The target was prefoldin subunit 1 from the Pucciniales, the rust fungi, and the sequence used may be only one domain of it. The site lay along two helical stretches, one near each end of the chain, with a mix of charged, polar and hydrophobic side chains. The binder was a nanobody, numbered here sequentially rather than by an antibody scheme.

Target sequence: MSNDQQNDEIRNILGQLQRQARDVTRELTRCRAELGHKVRVARQSSLTLTELNKLATGDIRFYQPVGKMFMLKSRTSIDDGLKTKQKSAEDDVNKLITRIKSLEAEVEANQRALKEIVRSIDMESRPV

Starting nanobody: EVQLVESGGGLVQAGGSLRLSCVASGITIGISIMAWYRQPPGNERDWVATILGPFTFYADSVKGRFTVSRDNAKNTLYLQMNSLEPEDTATYYCWDLSNKIWGQGTLVTVSS

Predicted starting complex, target first:
């Protein structure tokens, strides 16, 4: 069996791995929620643009919320705003996907480290 | 046959630096859980640092001053010791947790 110093080593390692697991899981949950939001924004902007493209040209009035009021906007101004919003959301989606993959790799590494330390302890208790 | 051979110990002034090496034979250290321990004169062996996959872990007394690393190509574990204090005086041992093997130790003496 391990002496007091080896027990301190194991306790410290497990504590650090557990703290890391909690922090990474929290951040992963946050990133996944934000990804869902950004995907919905990109999809909503794309769908709105598609529906606008189906409208006949002519005397169609567009209004944008401004606080408690609405402001008349040109079609070009609305289209440009939606395209910018879509582009920004798509860029954010790509960054979030990359970060999520990195966080998932950290979870896997943490789980492997936990398994290795547990396996090494279990092997100490098996003679032969 | 599995062996761990430490080297790099010696006499150094307080505030100085040393790099310890632990050369392994008969095993591949890249897949092992490896650690450094030290035994001050007249005292029990104390944990110093552990390397486990991509992770490193340190005792509070050496955190920020010591760095454990390994070179898989040379099958060698290292301990970089900076800002050494007289309290760091000890025989330093390499430990392979996976194979349960100690090295012979290398003496580090830090003078005032």
């Amino acid at each position: 069996m391990s002496n007091d110093q080896q027990n301190d080593e194991i306790r410290n390692i497990l504590g650090q791995l557990q703290r890391q697991a909690r922090d990474v899981t929290r951040e992963l949950t946050r990133c996944r929620a934000e990804l869902g939001h950004k995907v919905r924004v990109a999809r909503q902007s794309s769908l709105t643009l598609t529906e606008l493209n189906k409208l006949a040209t002519g005397d169609i009035r567009f209004y944008q919320p401004v606080g408690k009021m609405f402001m008349l906007k040109s079609r070009t101004s609305i289209d440009d705003g939606l395209k910018t919003k879509q582009k920004s959301a798509e860029d954010d989606v790509n960054k979030l996907i990359t970060r999520i993959k990195s966080l998932e790799a950290e979870v896997e590494a943490n789980q492997r480290a936990l398994k290795e330390i547990v396996r090494s302890i279990d092997m100490e208790s098996r003679p032969v | 046959e599995v062996q761990l051979v430490e080297s790099g110990g010696g006499l150094v002034q307080a505030g100085g630096s040393l790099r310890l090496s632990c050369v392994a034979s008969g095993i591949t250290i890249g897949i092992s859980i490896m650690a450094w321990y030290r035994q001050p004169p007249g005292n029990e062996r104390d944990w110093v640092a552990t390397i486990l996959g991509p992770f490193t872990f340190y005792a509070d007394s050496v955190k920020g001053r010591f760095t454990v690393s390994r070179d898989n190509a040379k099958n060698t574990l290292y301990l970089q010791m900076n800002s050494l204090e007289p309290e760091d005086t000890a025989t330093y041992y390499c430990w392979d947790l996976s194979n349960k093997i100690w090295g012979q130790g290398t003496l580090v003496t830090v003078s005032s």

All structures and binding effects here were model predictions, and experiments might show something different. Each candidate made one or two replacements in the best nanobody so far, called the baseline, and was compared with it.

## Candidate 1: tyrosine at 55

The first replacement was F to Y at position 55, in CDR2, where the phenyl ring lay against target L17, Q20, A109, N110 and A113. The prediction flagged a possible loss of affinity, and the baseline stayed. The variant could not be placed reliably on the target. The added hydroxyl may have suited that partly hydrophobic patch poorly, but no dependable contacts were available to confirm this.

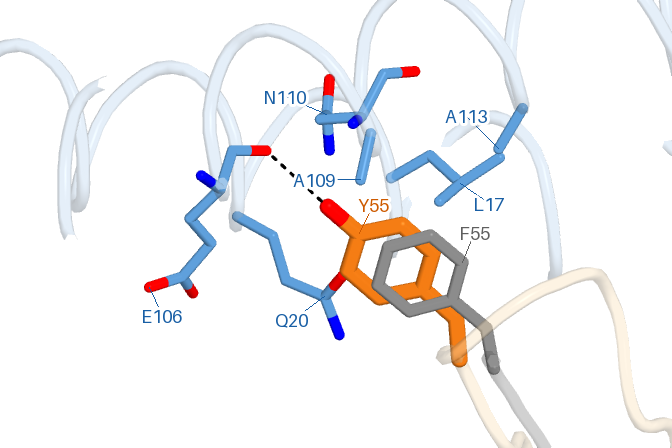
F to Y at position 55 near target L17, Q20 and A113, with the old side chain gray, the new one orange and target residues blue. Here and below, any dashes link polar atoms that lie close in one sampled model; the description keeps to bonds found in a majority of the models.

## Candidate 2: leucine at 55

Next came F to L at position 55, exchanging the ring on that same patch for a smaller, branched side chain. Built from the baseline, this variant was the weaker predicted binder and was dropped. Again its position was uncertain. Hydrophobicity alone was apparently not enough at 55 in the starting arrangement.

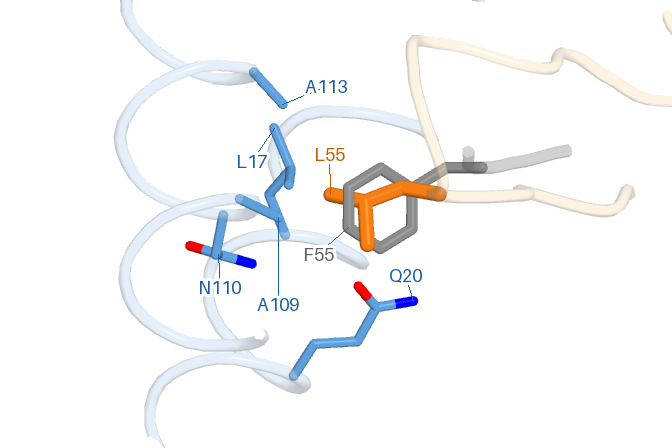
F to L at position 55, with target L17, Q20, A109, N110 and A113.

## Candidate 3: arginine at 33

This candidate changed I to R at position 33, in CDR1, where isoleucine rested on target E116 and I117. It was predicted to bind far better and became the baseline.

R33 formed salt bridges with target E9 and E124, hydrogen-bonded to S120 and lay against I10. Its long, positively charged side chain thus linked acids from opposite ends of the target chain, the likely source of the gain. The nanobody also shifted: its W47 reached target I13, and its Y58 backbone bonded to Q16. Binder F55 traded target L17 and Q20 for R112, while binder L52 left A113.

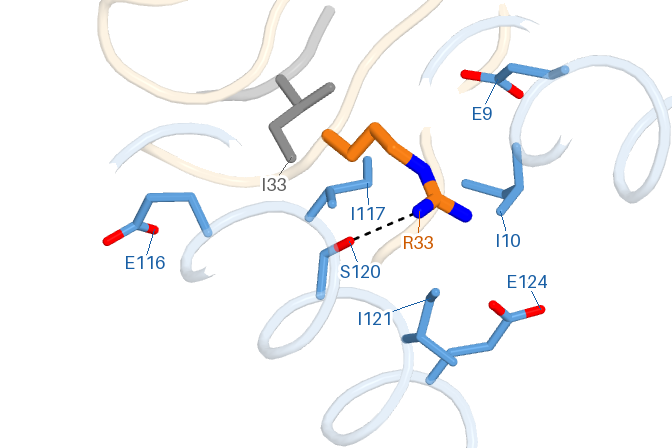
I to R at position 33, with target E9, I10, E116, I117, S120 and E124.

## Candidate 4: aspartate at 58

The replacement was Y to D at position 58, a CDR2 residue whose backbone hydrogen-bonded to target Q16. A possible affinity loss was predicted, so Y58 stayed. D58 only grazed target N12 and Q16. Binder L52 and F55 returned to their earlier partners, while binder R33 and W47 lost target I10 and I13. Since the lost bond came from the backbone, the side chain probably acted indirectly, perhaps by bringing negative charge toward an acidic site.

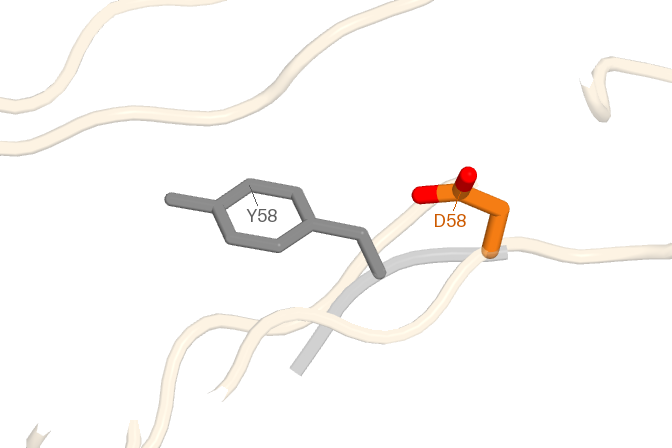
Y to D at position 58, with no target residue near enough to be drawn.

## Candidate 5: arginine at 52

Here the change was L to R at position 52, in CDR2, where leucine sat against target E116, I117 and S120. This variant was a far weaker predicted binder than the baseline and was discarded. No trustworthy binding arrangement emerged. Although an acid lay nearby, a long, charged side chain may have been hard to accommodate against target I117 and close to the binder's own R33.

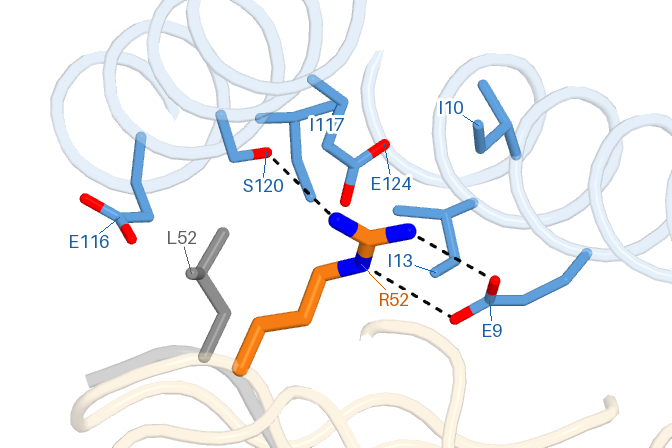
L to R at position 52, with target residues including E9, E116, I117 and E124.

## Candidate 6: positions 97 and 98

Two CDR3 replacements came together: L to G at position 97 and S to R at position 98. L97 had touched target S120 and E124, while S98 had no stable partner. The variant was predicted to bind better, and both replacements entered the baseline.

G97 only brushed target E124, but R98 hydrogen-bonded to the backbone of M123, R126 and P127 and lay against V128. Arginine offers several hydrogen-bond donors, which suit the exposed carbonyls of a helix end and tail. Glycine may have given the loop room or flexibility, though this pair could not separate the two contributions.

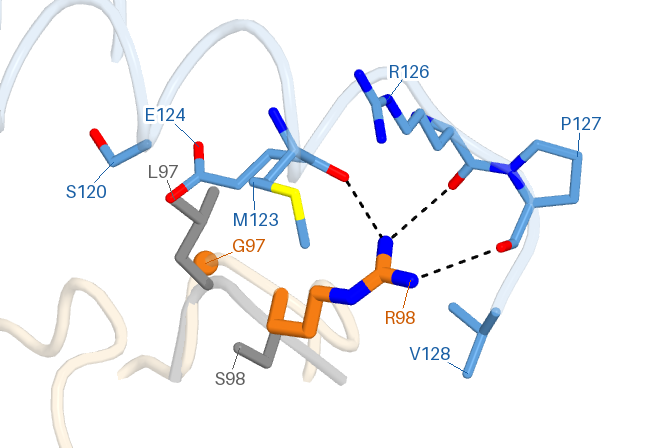
S to R at position 98 and L to G at position 97, with target S120, M123, E124 and R126 to V128.

## Candidate 7: positions 95 and 98

This candidate combined W to Q at position 95, in CDR3, with R to M at position 98. W95 had rested on target Q6, and R98 had held the tail. The prediction pointed to a possible affinity loss, and neither was kept.

Q95 made only glancing contact with target Q6 and E9, and M98 lay against E116 instead of the tail. The nanobody shifted, gaining some contacts but losing those of its R33 and W47 with target I10 and I13. Methionine cannot supply arginine's hydrogen bonds, although losing the ring at 95 could also have mattered.

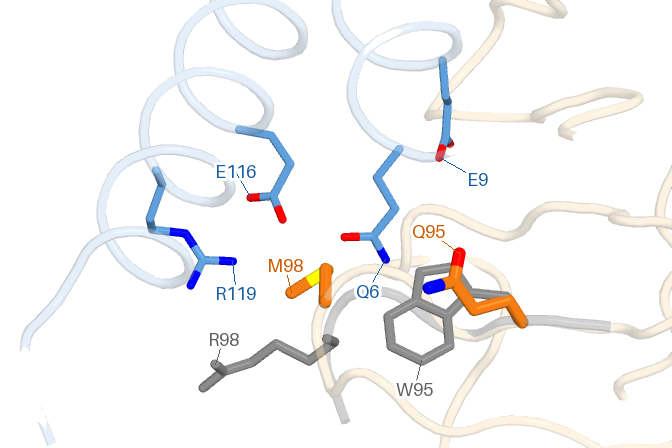
R to M at position 98 and W to Q at position 95 near target Q6, E9, E116 and R119, with the old binder overlaid on the new pose.

## Candidate 8: positions 33 and 57

The replacements were R to K at position 33 and F to L at position 57, in CDR2. R33 had bridged target E9 and E124, and F57 had covered I13, L17 and I117. The variant was computed to be a far weaker binder, so the baseline stood.

The nanobody bound differently, with K33 making no salt bridge and L57 lying on target E9, I10 and I13. Lysine keeps the charge but lacks arginine's broad, forked head, and leucine covers less surface than phenylalanine. Either change could have undermined the fit.

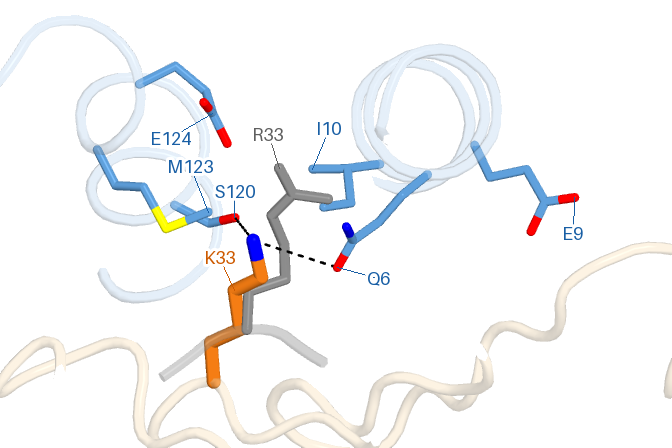
R to K at position 33, with target Q6, E9, I10, S120, M123 and E124.

## Candidate 9: phenylalanine at 52

Next was L to F at position 52, replacing the leucine that touched target E116, I117 and S120. The variant was predicted to bind worse and was set aside. F52 retained only E116, suggesting that in this setting the rigid ring settled against the helix less easily than leucine.

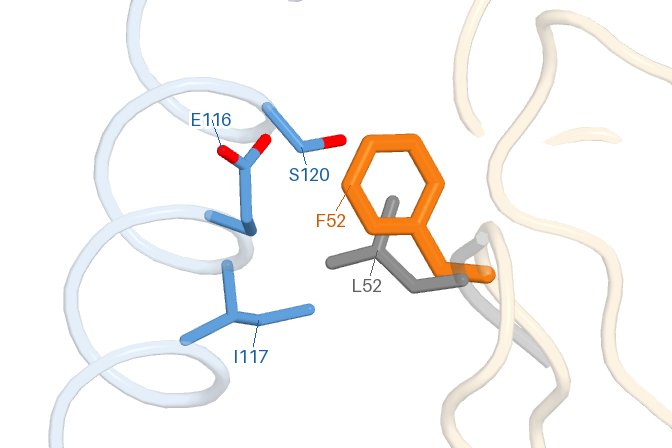
L to F at position 52, with target E116, I117 and S120.

## Candidate 10: tyrosine at 95

This candidate changed W to Y at position 95, where the indole ring lay against target Q6. The prediction suggested little effect on affinity, and W95 stayed. Y95 preserved the contact and added a hydrogen bond to Q6. Such a bond may gain little when it merely replaces bonds to water.

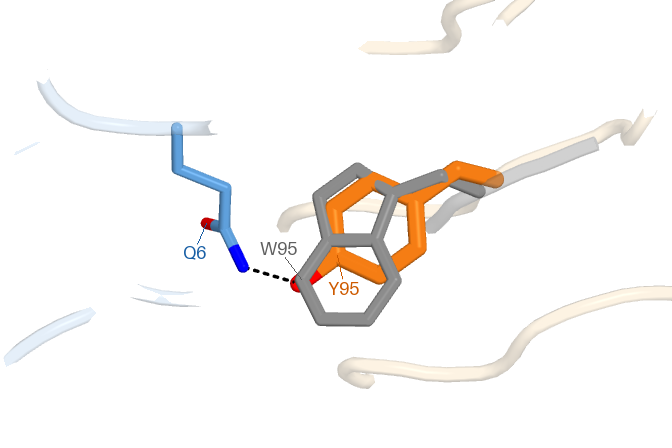
W to Y at position 95, with target Q6.

## Candidate 11: asparagine at 55

The replacement was F to N at position 55, whose ring now lay on target R112, A113 and E116. The variant was predicted to be neither stronger nor weaker than the baseline, which stayed. N55 touched A113 and hydrogen-bonded to E116. In the more polar surroundings this position had occupied since candidate 3, a hydrogen bond could apparently make up for the ring.

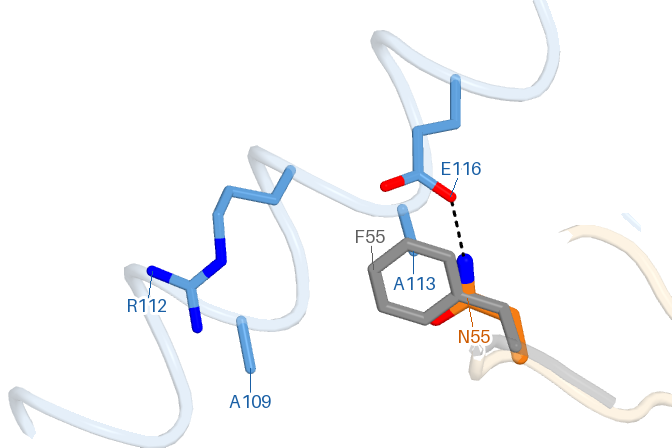
F to N at position 55, with target A109, R112, A113 and E116.

## Candidate 12: methionine at 97

Here the change was G to M at position 97, where glycine hardly reached target E124. The variant was predicted to bind worse and was dropped. M97 lay against target S120 and E124, and binder T50 gained contact with E9, so lost contacts did not explain the result. The loop may have needed glycine's flexibility, or a greasy side chain may have shielded the acid from water.

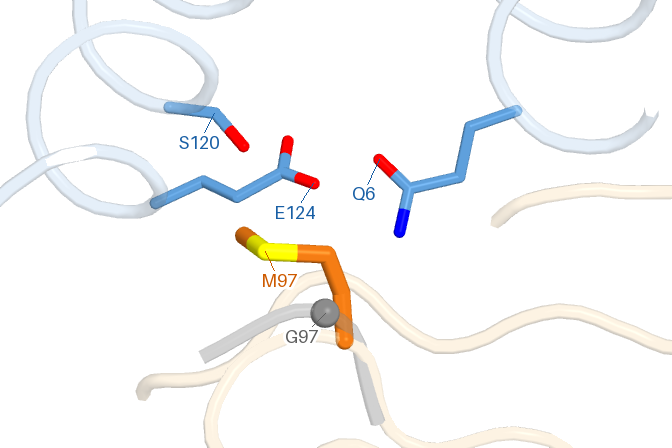
G to M at position 97, with target Q6, S120 and E124.

## Candidate 13: positions 31 and 52

This candidate paired I to V at position 31, in CDR1, with L to Y at position 52. I31 had skimmed target R119, and L52 had touched E116, I117 and S120. The prediction flagged a possible affinity loss, and neither was adopted. V31 had no lasting contact. Y52 kept target E116 and S120 and hydrogen-bonded to R119, but lost I117. That trade may have been unfavorable, though the two replacements could not be disentangled here.

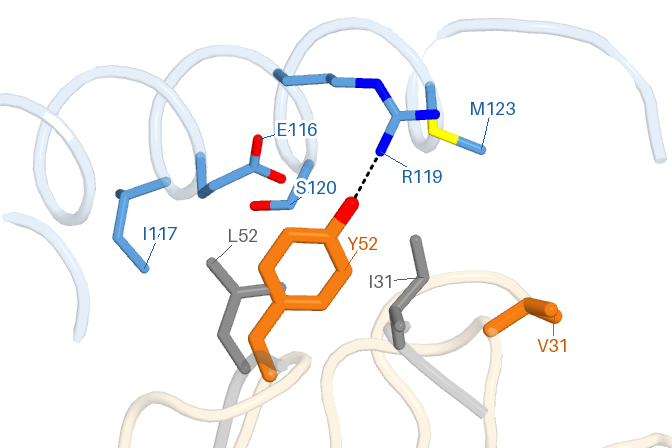
L to Y at position 52 and I to V at position 31, with target E116, I117, R119, S120 and M123.

## Candidate 14: positions 52 and 58

The replacements were L to F at position 52, beside target E116, I117 and S120, and Y to N at position 58, whose backbone bonded to Q16. Predicted binding was neither stronger nor weaker, and the baseline was retained.

F52 touched target A113, E116 and I117, N58 kept the backbone bond, and binder T50 and F57 gained target E9 and Q16, respectively. Since F52 alone had fared worse, N58 seemed to compensate, perhaps by letting CDR2 settle differently.

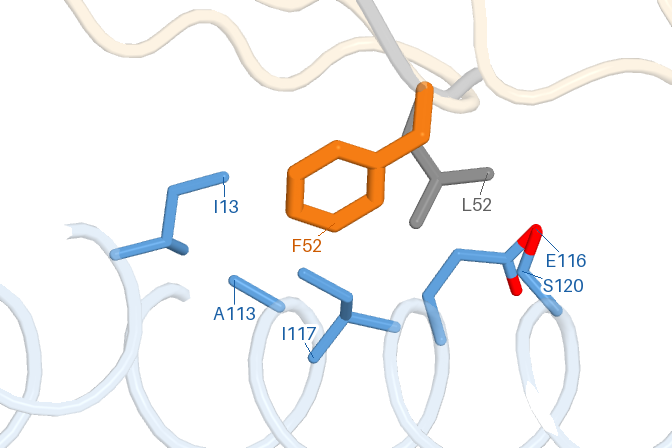
L to F at position 52, with target I13, A113, E116, I117 and S120.

## Candidate 15: positions 31 and 97

Next came I to T at position 31 with G to L at position 97. The old residues had only light contact with target R119 and E124, respectively. The variant was predicted to bind worse and was not kept. T31 found no steady partner, while L97 regained target S120 and E124. This echoed M97 and was consistent with bulk at 97 being costly, although T31 may have contributed.

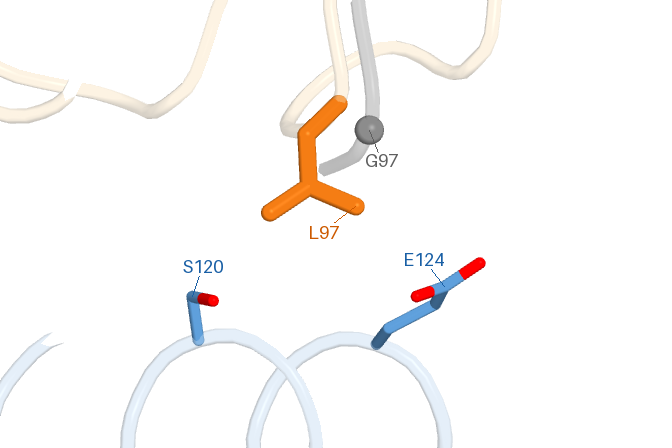
G to L at position 97, with target S120 and E124.

## Candidate 16: tyrosine at 52

This candidate made L to Y at position 52 alone, replacing the leucine against target E116, I117 and S120. A possible affinity loss was predicted, so L52 stayed. Y52 touched all three residues, leaving no explanation in the contacts. The result did show that tyrosine could lower predicted binding without the replacement at 31.

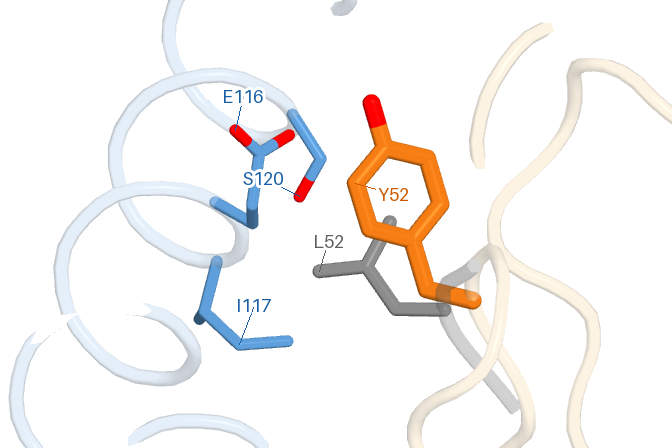
L to Y at position 52, with target E116, I117 and S120.

## Candidate 17: positions 58 and 98

The replacements were Y to N at position 58 and R to S at position 98, residues that had hydrogen-bonded to target Q16 and the tail, respectively. This variant was a weaker predicted binder than the baseline and was dropped.

N58 only grazed target N12, and S98 bonded to E116 instead of the tail. The nanobody shifted, and despite some new contacts, its R33 lost target I10 and the salt bridge to E124. Both candidates that removed R98 had shifted, suggesting it helped hold the nanobody in place, though each carried a second replacement.

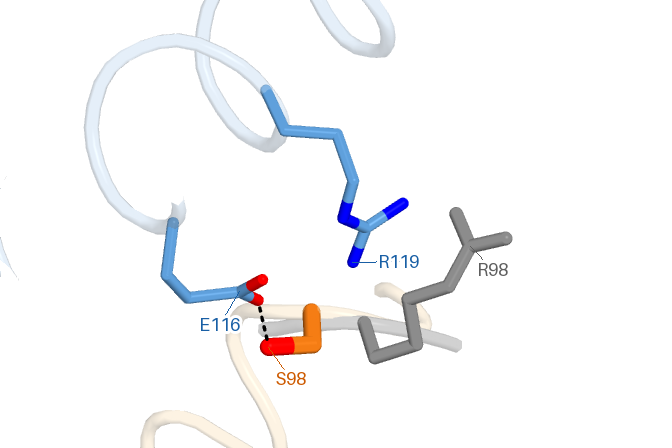
R to S at position 98 near target E116 and R119, with the old binder overlaid on the new pose.

## Candidate 18: leucine at 31

The change was I to L at position 31, where isoleucine lightly touched target R119. The variant was predicted to bind about as well, and I31 stayed. L31 made no persistent contact, suggesting that this edge position contributed little.

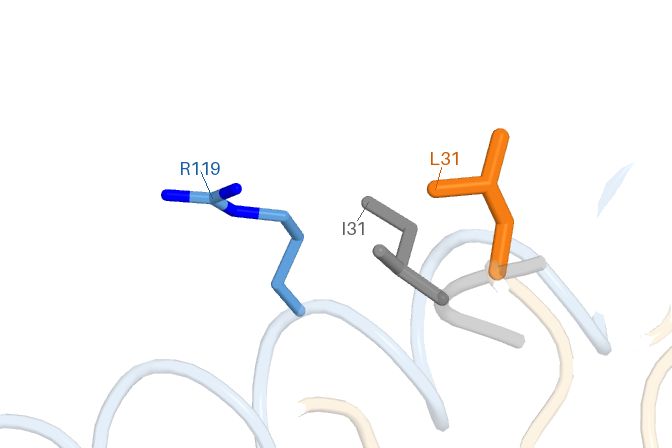
I to L at position 31, with target R119.

## The resulting design

The best design was candidate 6, carrying I to R at position 33, L to G at position 97 and S to R at position 98. It was predicted to bind far better than the starting nanobody, with moderate confidence in the modelled interface.

Final nanobody: EVQLVESGGGLVQAGGSLRLSCVASGITIGISRMAWYRQPPGNERDWVATILGPFTFYADSVKGRFTVSRDNAKNTLYLQMNSLEPEDTATYYCWDGRNKIWGQGTLVTVSS

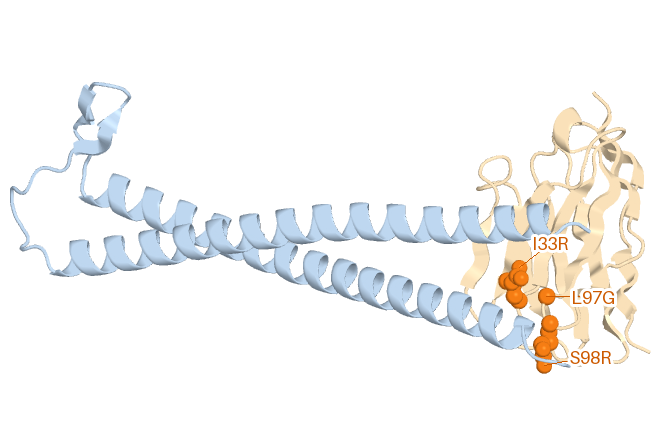
The whole final complex, with the target pale blue, the nanobody pale orange and the side chains that differ from the start as orange spheres.

Against this target, the predictions favored two well-placed arginines: binder R33 between target E9 and E124, and binder R98 against the backbone of the tail, preferably with glycine at 97. They favored hydrophobic side chains across the helices, with binder L52 on target I117, F57 on I13, L17 and I117, and W47 on I13. Binder Y37 and T50 supplied hydrogen bonds to target E9, and binder K100 to the backbone of E124, though these positions and W47 were never varied.

There was latitude for tyrosine at 95, leucine at 31 and, once R33 was present, asparagine at 55. The predictions argued against arginine at 52 above all among single replacements, and also against an aromatic ring introduced alone there, aspartate at 58 and bulk at 97. Every pair that removed either key arginine also lowered predicted binding.